Changing a minibinder against an Immunity protein 35 domain

The target is the Immunity protein 35 domain-containing protein from Nonomuraea turkmeniaca.

Target sequence: MVEPPEDALYEMITELALPDNTFVIVEPDEDDPTWFASVARLDDGTYEVEYRDTLHRYHRLDTATDPSRIASDVTIWTAQASRAHAALSRDSLPDF

Starting binder: GIVIYEIPFRKLFQAFRKRIREGFKELFEALRERGKDLEPLFREAEDEFEFRLHLSARRGADGLEEVMEEYDRAIEELRKIIYN

This is the structural model for those sequences.
């Protein structure tokens, strides 16, 4: 059984409130990623959530306040991105 | 699979991303004023630089600065295209 990444993501997002000057990135486990999601805590205590997928020319930048909701939303989006990119790799030329 | 990790230099990253976005905003305004049909090409360039900035963050401040050096050169060349 694979543990859901949402719990790990939630823990990391809540830890952004502690130390200096970091942000969290979710991306494919590949040498040359083609999508990512990121979460940064801003100085006012809100969060900036960025999504980018270069193959689908997708970019979204949200402001959010709830780490639990952010972890859920990011997990859903990244799972969808991961499945979409895996499907393209299976249907494409070898070694994609 | 996916990976989740923590990147240092958030404020530097965000400042550079803002600089890229603001620089391209000025180019888009200039393209519209001069009636040039180049906006899609310039948006692809902006998208590429923002993605490269993200990837370079794994290498810390040096990675971010390398992308910005390439960005600075590219923005100057793009300005020449608009005004030439």
């Amino acid at each position: 059984m694979v543990e859901p990444p949402e719990d790990a993501l939630y823990e990391m997002i809540t830890e952004l409130a502690l130390p200096d000057n970091t942000f969290v990135i979710v991306e494919p486990d590949e040498d040359d990623p083609t999508w990512f999601a990121s979460v940064a805590r801003l100085d006012d205590g809100t969060y900036e959530v960025e999504y980018r997928d270069t193959l689908h020319r997708y970019h979204r930048l949200d402001t959010a306040t709830d780490p639990s909701r952010i972890a859920s939303d990011v997990t859903i989006w990244t799972a969808q991105a991961s499945r979409a990119h895996a499907a393209l790799s299976r249907d494409s030329l070898p070694d994609f | 699979g996916i990976v989740i990790y923590e990147i240092p230099f958030r404020k530097l990253f965000q400042a550079f991303r803002k600089r890229i976005r603001e620089g391209f905003k000025e180019l888009f305004e200039a393209l519209r004023e001069r009636g040039k049909d180049l906006e899609p090409l310039f948006r692809e360039a902006e998208d590429e630089f923002e993605f490269r900035l993200h990837l370079s963050a794994r290498r810390g401040a040096d990675g971010l600065e390398e992308v910005m050096e390439e960005y600075d050169r590219a923005i100057e060349e793009l300005r020449k295209i608009i005004y030439n």

Nothing here was measured in an experiment; the structures and the effects on binding are all computational predictions.

The first mutant, Tyr5His in the binder's strand, is computed to be favorable. Tyr5 pairs its backbone with target Ile25 and rests against target Glu27. Histidine does both and adds a hydrogen bond to Glu27, so the smaller polar ring may suit this acidic neighbor better. Binder Arg58 also picks up contacts with target Asp31 and Pro33. This mutant becomes the incumbent, the design to beat.

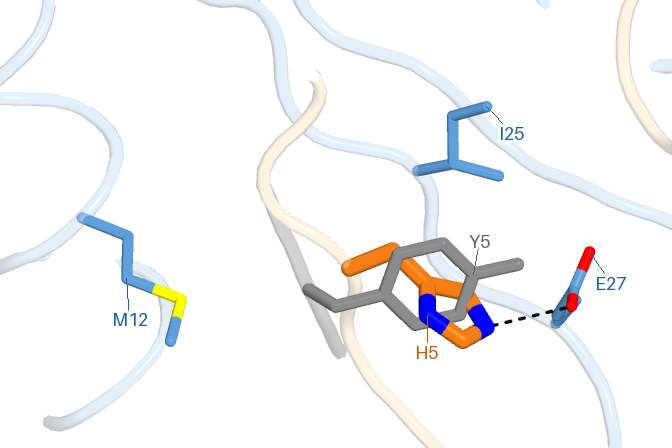
Tyr5His near target Met12, Ile25 and Glu27, with the old side chain in gray, the new one in orange and target residues in blue. These views use one predicted model apiece and draw its polar contacts as dashes; the discussion ignores those that don't recur across predictions.

Ile4Glu, one position back along the strand, is computed to be unfavorable. Isoleucine lies against target Met12 and Val26, and so does the glutamate. The likely cost is a charged group placed on a hydrophobic patch with nothing to compensate it. Ile4 stays.

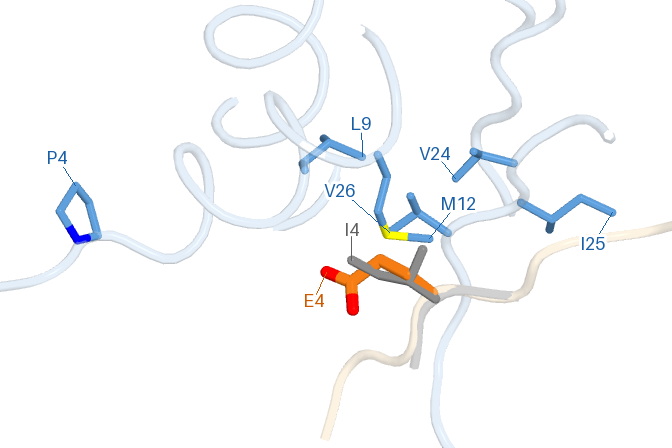
Ile4Glu near target Leu9, Met12 and Val26.

For Arg10Ile, in the binder's first helix, the computed effect is strongly unfavorable. Arg10 makes backbone hydrogen bonds with target Asn21, lies along Thr22, Phe23 and Ala40, and reaches the backbone of Arg41 and the charge of Asp43. Isoleucine keeps some packing but none of the polar contacts, and binder residues 9 and 11 lose their backbone bonds to Asn21 too. A short, branched side chain seems to unsettle the whole junction of strand and helix, and Arg10 remains.

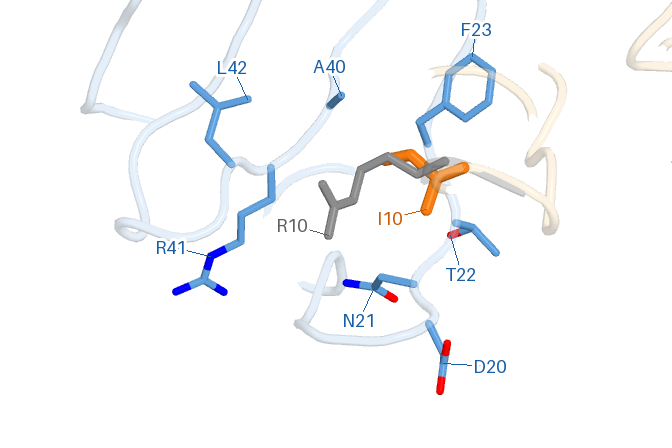
Arg10Ile near target Asn21, Thr22, Phe23, Ala40 and Arg41.

Asp47Glu, Phe51Tyr, His54Trp and Arg58Gln, made together in and just after the second helix, are computed to be highly unfavorable. In the incumbent, Asp47 and Arg58 form salt bridges with target Arg52 and Glu27. Phe51 sits among target residues Pro33 to Phe36, Arg52 and Thr54, while His54 touches Ile25 and Phe36 and hydrogen-bonds to Ser38. The mutant cannot be placed reliably on the target, so its contacts are unknown. Larger rings might crowd this surface, but no single change can be blamed, and none is kept.

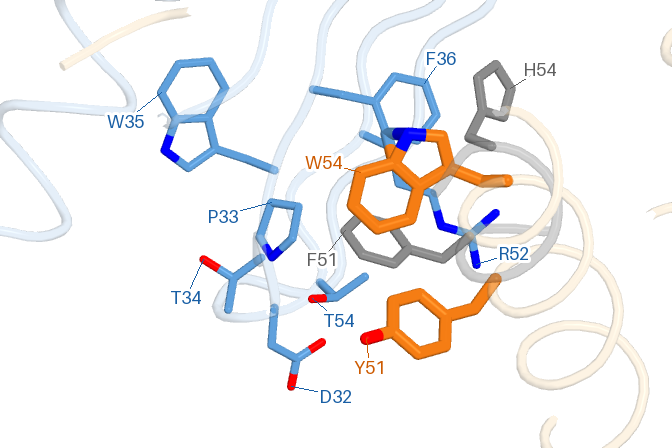
Phe51Tyr and His54Trp near target Pro33, Trp35, Phe36, Arg52 and Thr54.

The combination of Gly1Ser, Glu44Arg, Glu48Val and Arg58Lys is computed to be favorable. At the binder's N terminus, serine preserves glycine's backbone bond to target Asp29. Lys58 retains the salt bridge to target Glu27 and packs against it, but gives up Asp31 and Pro33. Binder position 48 has no lasting contact either way, and Arg44 replaces a salt bridge to target Arg57 with a close approach of like charges. These contacts do not explain the gain, though less negative charge may help against an acidic target. All four changes enter the incumbent.

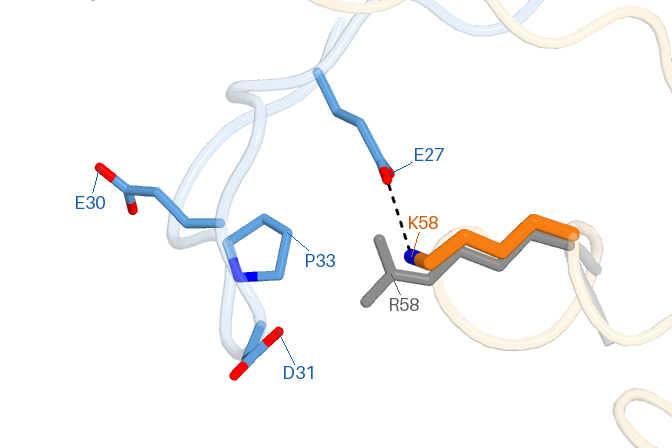
Arg58Lys near target Glu27, Asp31 and Pro33.

Pairing Pro8Glu with Arg10Tyr gives a mutant computed to be unfavorable. Pro8, at the end of the binder's strand, has a backbone hydrogen bond to target Asn21, whereas glutamate only grazes residues 21 to 23 of the target. Tyr10 holds arginine's backbone bonds and packing but cannot form its salt bridge to target Asp43. Either loss could matter, as could the removal of proline's rigidity. The incumbent stands.

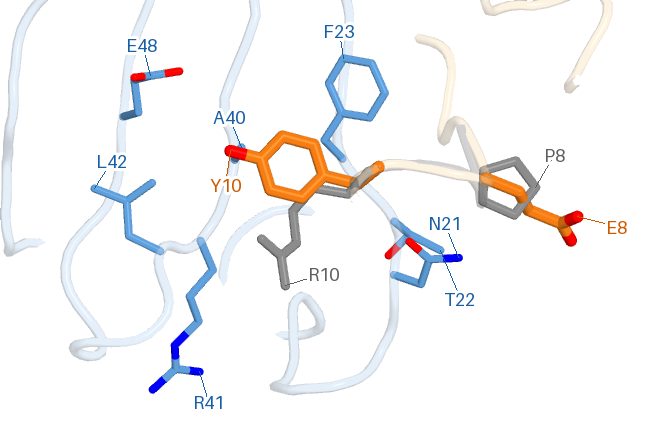
Pro8Glu and Arg10Tyr near target Asn21, Thr22, Phe23 and Ala40.

Arg10Tyr with Phe51Val is also computed to be unfavorable. Tyrosine again lacks the bridge to target Asp43, although binder Lys11 now makes one. Val51 still touches target Arg52 and Thr54 but no longer reaches Pro33 to Phe36, which the phenyl ring covers. Both sites lose contacts, so the cost cannot be assigned to either, and the pair is dropped.

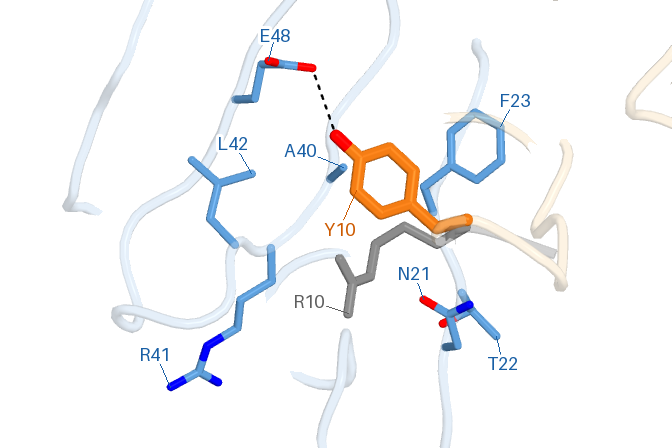
Arg10Tyr near target Asn21, Phe23, Ala40 and Arg41.

Ile7Val with Glu50Leu is computed to be about neutral. In the strand, valine reproduces isoleucine's backbone bond to target Phe23 and its packing on Phe23 and Ile25. In the second helix, Leu50 still leans on target Arg52, losing both the salt bridge to it and the repulsion from the target's own Glu50. Those effects may cancel. The incumbent is unchanged.

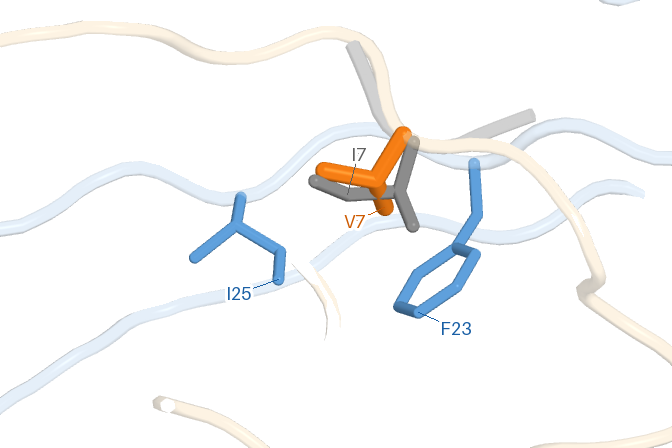
Ile7Val near target Phe23 and Ile25.

On its own, Phe51Val is computed to be strongly unfavorable. Valine contacts target Phe36, Arg52 and Thr54 but falls short of Pro33, Thr34 and Trp35. It is probably too small to fill this site, and its branching next to the backbone suits a helix poorly. The contacts do not show why the penalty is milder alongside Arg10Tyr. Phe51 is retained.

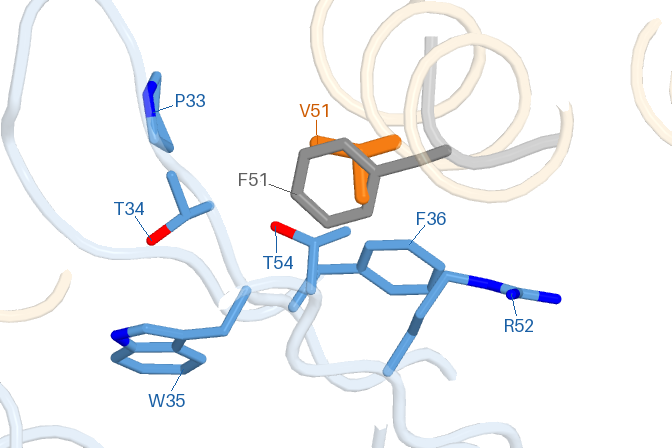
Phe51Val near target Pro33, Thr34, Trp35, Phe36, Arg52 and Thr54.

Val3Lys, Phe9Asn and Arg10Lys together are computed to be favorable. Lys3 keeps valine's backbone pairing with target Glu27 and adds a salt bridge to Asp29. Asn9, in the binder's connecting loop, makes the same backbone bond to target Asn21 as phenylalanine, whose ring has no steady target contact. Lys10 preserves arginine's backbone bonds and packing and hydrogen-bonds to the backbone of target Arg41, while the Asp43 salt bridge passes to binder Lys11. Binder Ser1 and Glu6 gain hydrogen bonds to target Asp29 and Thr22. The credit cannot be divided, and all three changes are carried forward.

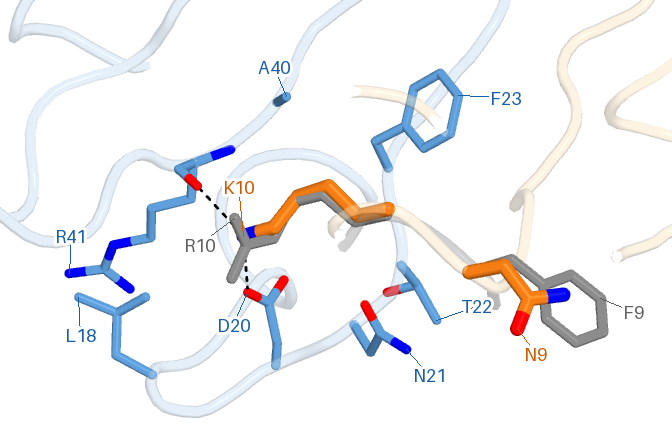
Phe9Asn and Arg10Lys near target Asp20, Asn21, Phe23 and Arg41.

A mutant carrying Lys3Asn, Ile7Trp and Asn9His is computed to be very unfavorable. Asn3 has a hydrogen bond to target Asp29 in place of the salt bridge, and His9 keeps the backbone bond to Asn21. Trp7 covers target Phe23 and Ile25 as isoleucine does, but extends to Glu27, and binder Lys58 stops packing there. Crowding by the indole and the lost charge are both plausible causes. None of these changes is adopted.

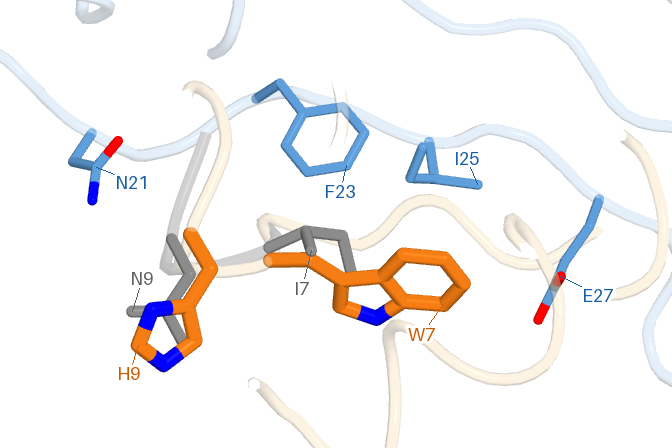
Ile7Trp and Asn9His near target Asn21, Phe23, Ile25 and Glu27.

The single change Lys10Tyr is computed to be unfavorable. Tyrosine maintains the backbone bonds to target Asn21 and the packing from Asn21 to Phe23 and on Ala40, but loses the hydrogen bond to the Arg41 backbone. Lysine and arginine both offer a flexible stem with a positive tip, which appears to be what this site prefers. Tyrosine's preserved backbone bonds may be why it costs less than isoleucine does against arginine. Lys10 stays.

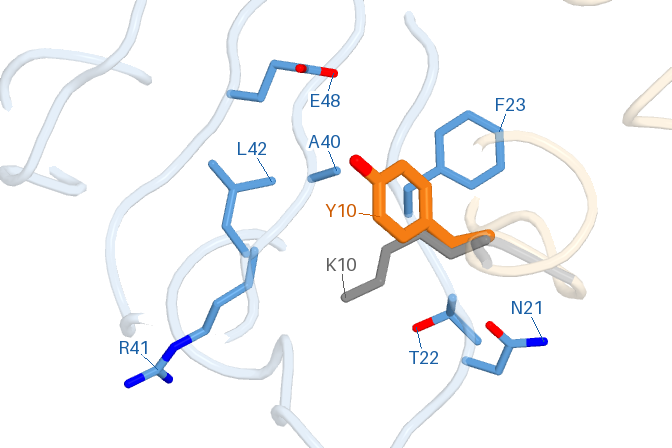
Lys10Tyr near target Asn21, Thr22, Phe23, Ala40 and Arg41.

Ile7Leu, Lys10Ile, Asp47Gly and Phe51Tyr are computed to be severely unfavorable as a set. No dependable binding arrangement emerges, so the new side chains cannot be read. The changes disturb the incumbent's packing on target Phe23 and Ile25, its anchor at Asn21, its salt bridge to Arg52 and its contact around Phe36 all at once. Ile10 has already fared badly alone, and glycine tends to weaken a helix. Tyr51 appears in both unplaceable mutants but is never isolated. The set is discarded.

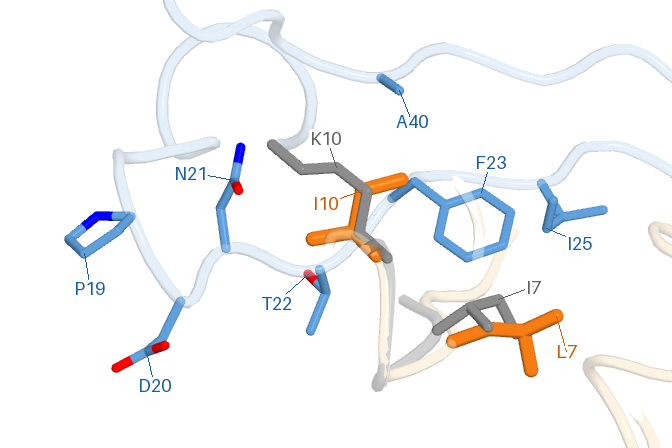
Ile7Leu and Lys10Ile near target Asn21, Phe23, Ile25 and Ala40.

Ile7Val combined with Phe51Leu is computed to be favorable. Val7 again matches isoleucine's contacts. Leu51 lets go of target Pro33 and Arg52 but holds Thr34, Trp35, Phe36 and Thr54, and binder Asp47 and Leu55 gain packing on target Thr54 and Glu27. Leucine reaches farther than valine and is comfortable in a helix, which may let this helix settle well. Neither change is tested alone, and both join the incumbent, even though binder His5 loses its hydrogen bond to Glu27.

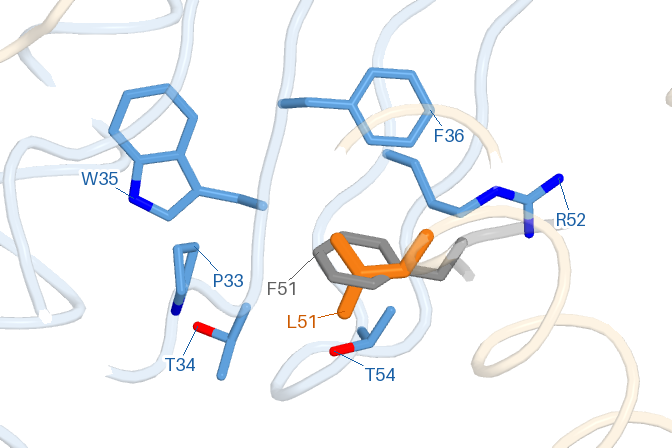
Phe51Leu near target Thr34, Trp35, Phe36 and Thr54.

In the first helix, Arg17Asn is computed to be unfavorable. Arginine forms salt bridges with target Glu48 and Glu50, while the short, neutral asparagine merely brushes target Glu50. This acidic pair seems to call for both reach and positive charge, and Arg17 is kept.

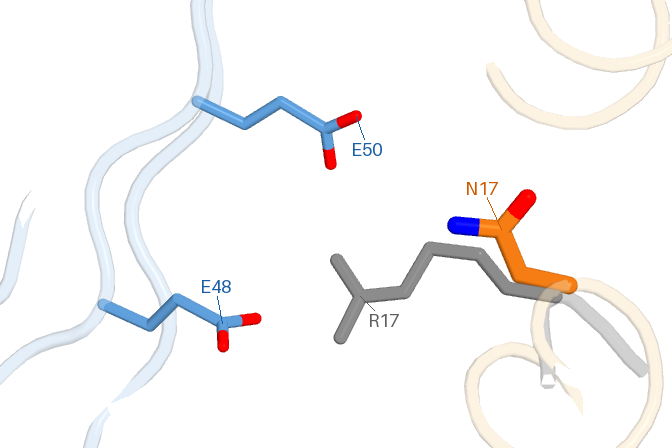
Arg17Asn near target Glu48 and Glu50.

Phe13Leu, a turn earlier in that helix, is computed to make little difference. Both side chains rest on target Phe23, suggesting that hydrophobic contact is enough and ring stacking is not required. The incumbent keeps Phe13.

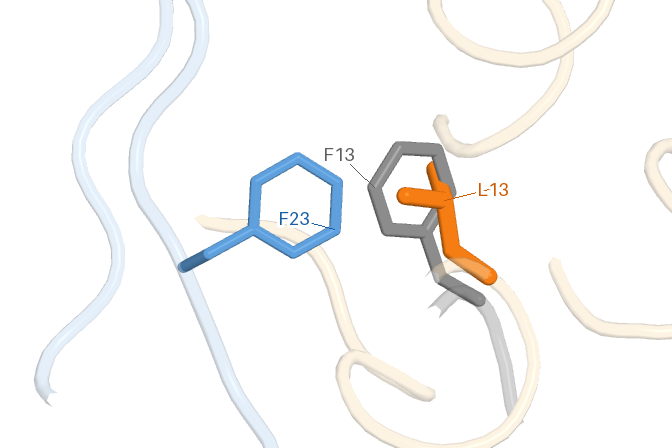
Phe13Leu near target Phe23.

The best design overall is therefore the Ile7Val and Phe51Leu mutant, which also carries Gly1Ser, Val3Lys, Tyr5His, Phe9Asn, Arg10Lys, Glu44Arg, Glu48Val and Arg58Lys. It is computed to be far more favorable than the starting binder, with a confidently predicted interface.

Final binder: SIKIHEVPNKKLFQAFRKRIREGFKELFEALRERGKDLEPLFRRAEDVFELRLHLSAKRGADGLEEVMEEYDRAIEELRKIIYN

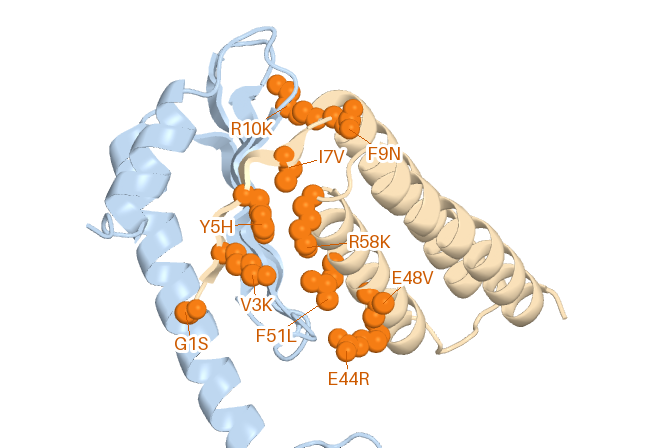
The whole final complex, with the target in pale blue, the binder in pale orange and side chains that differ from the start as orange spheres.

The predictions favor a binder whose strand and following turn pair backbone to backbone with the target from Asn21 to Asp29. Along that strand they favor a hydrophobic residue at binder position 4 against target Leu9, Met12 and Val26, histidine over tyrosine at 5, and valine or isoleucine at 7. Position 10 does best with lysine or arginine, and position 17 with arginine facing target Glu48 and Glu50. Lysines at 3 and 58 complement target Asp29 and Glu27, though neither is tested alone. Leucine or phenylalanine serves at 13 against target Phe23, and at 51 against Trp35 and Phe36.

The predictions argue against glutamate at binder position 4, isoleucine or tyrosine at 10, a short neutral residue at 17 and valine at 51. Tryptophan at 7 or 54 and tyrosine at 51 are suspect too, but only on the evidence of mutants with several changes.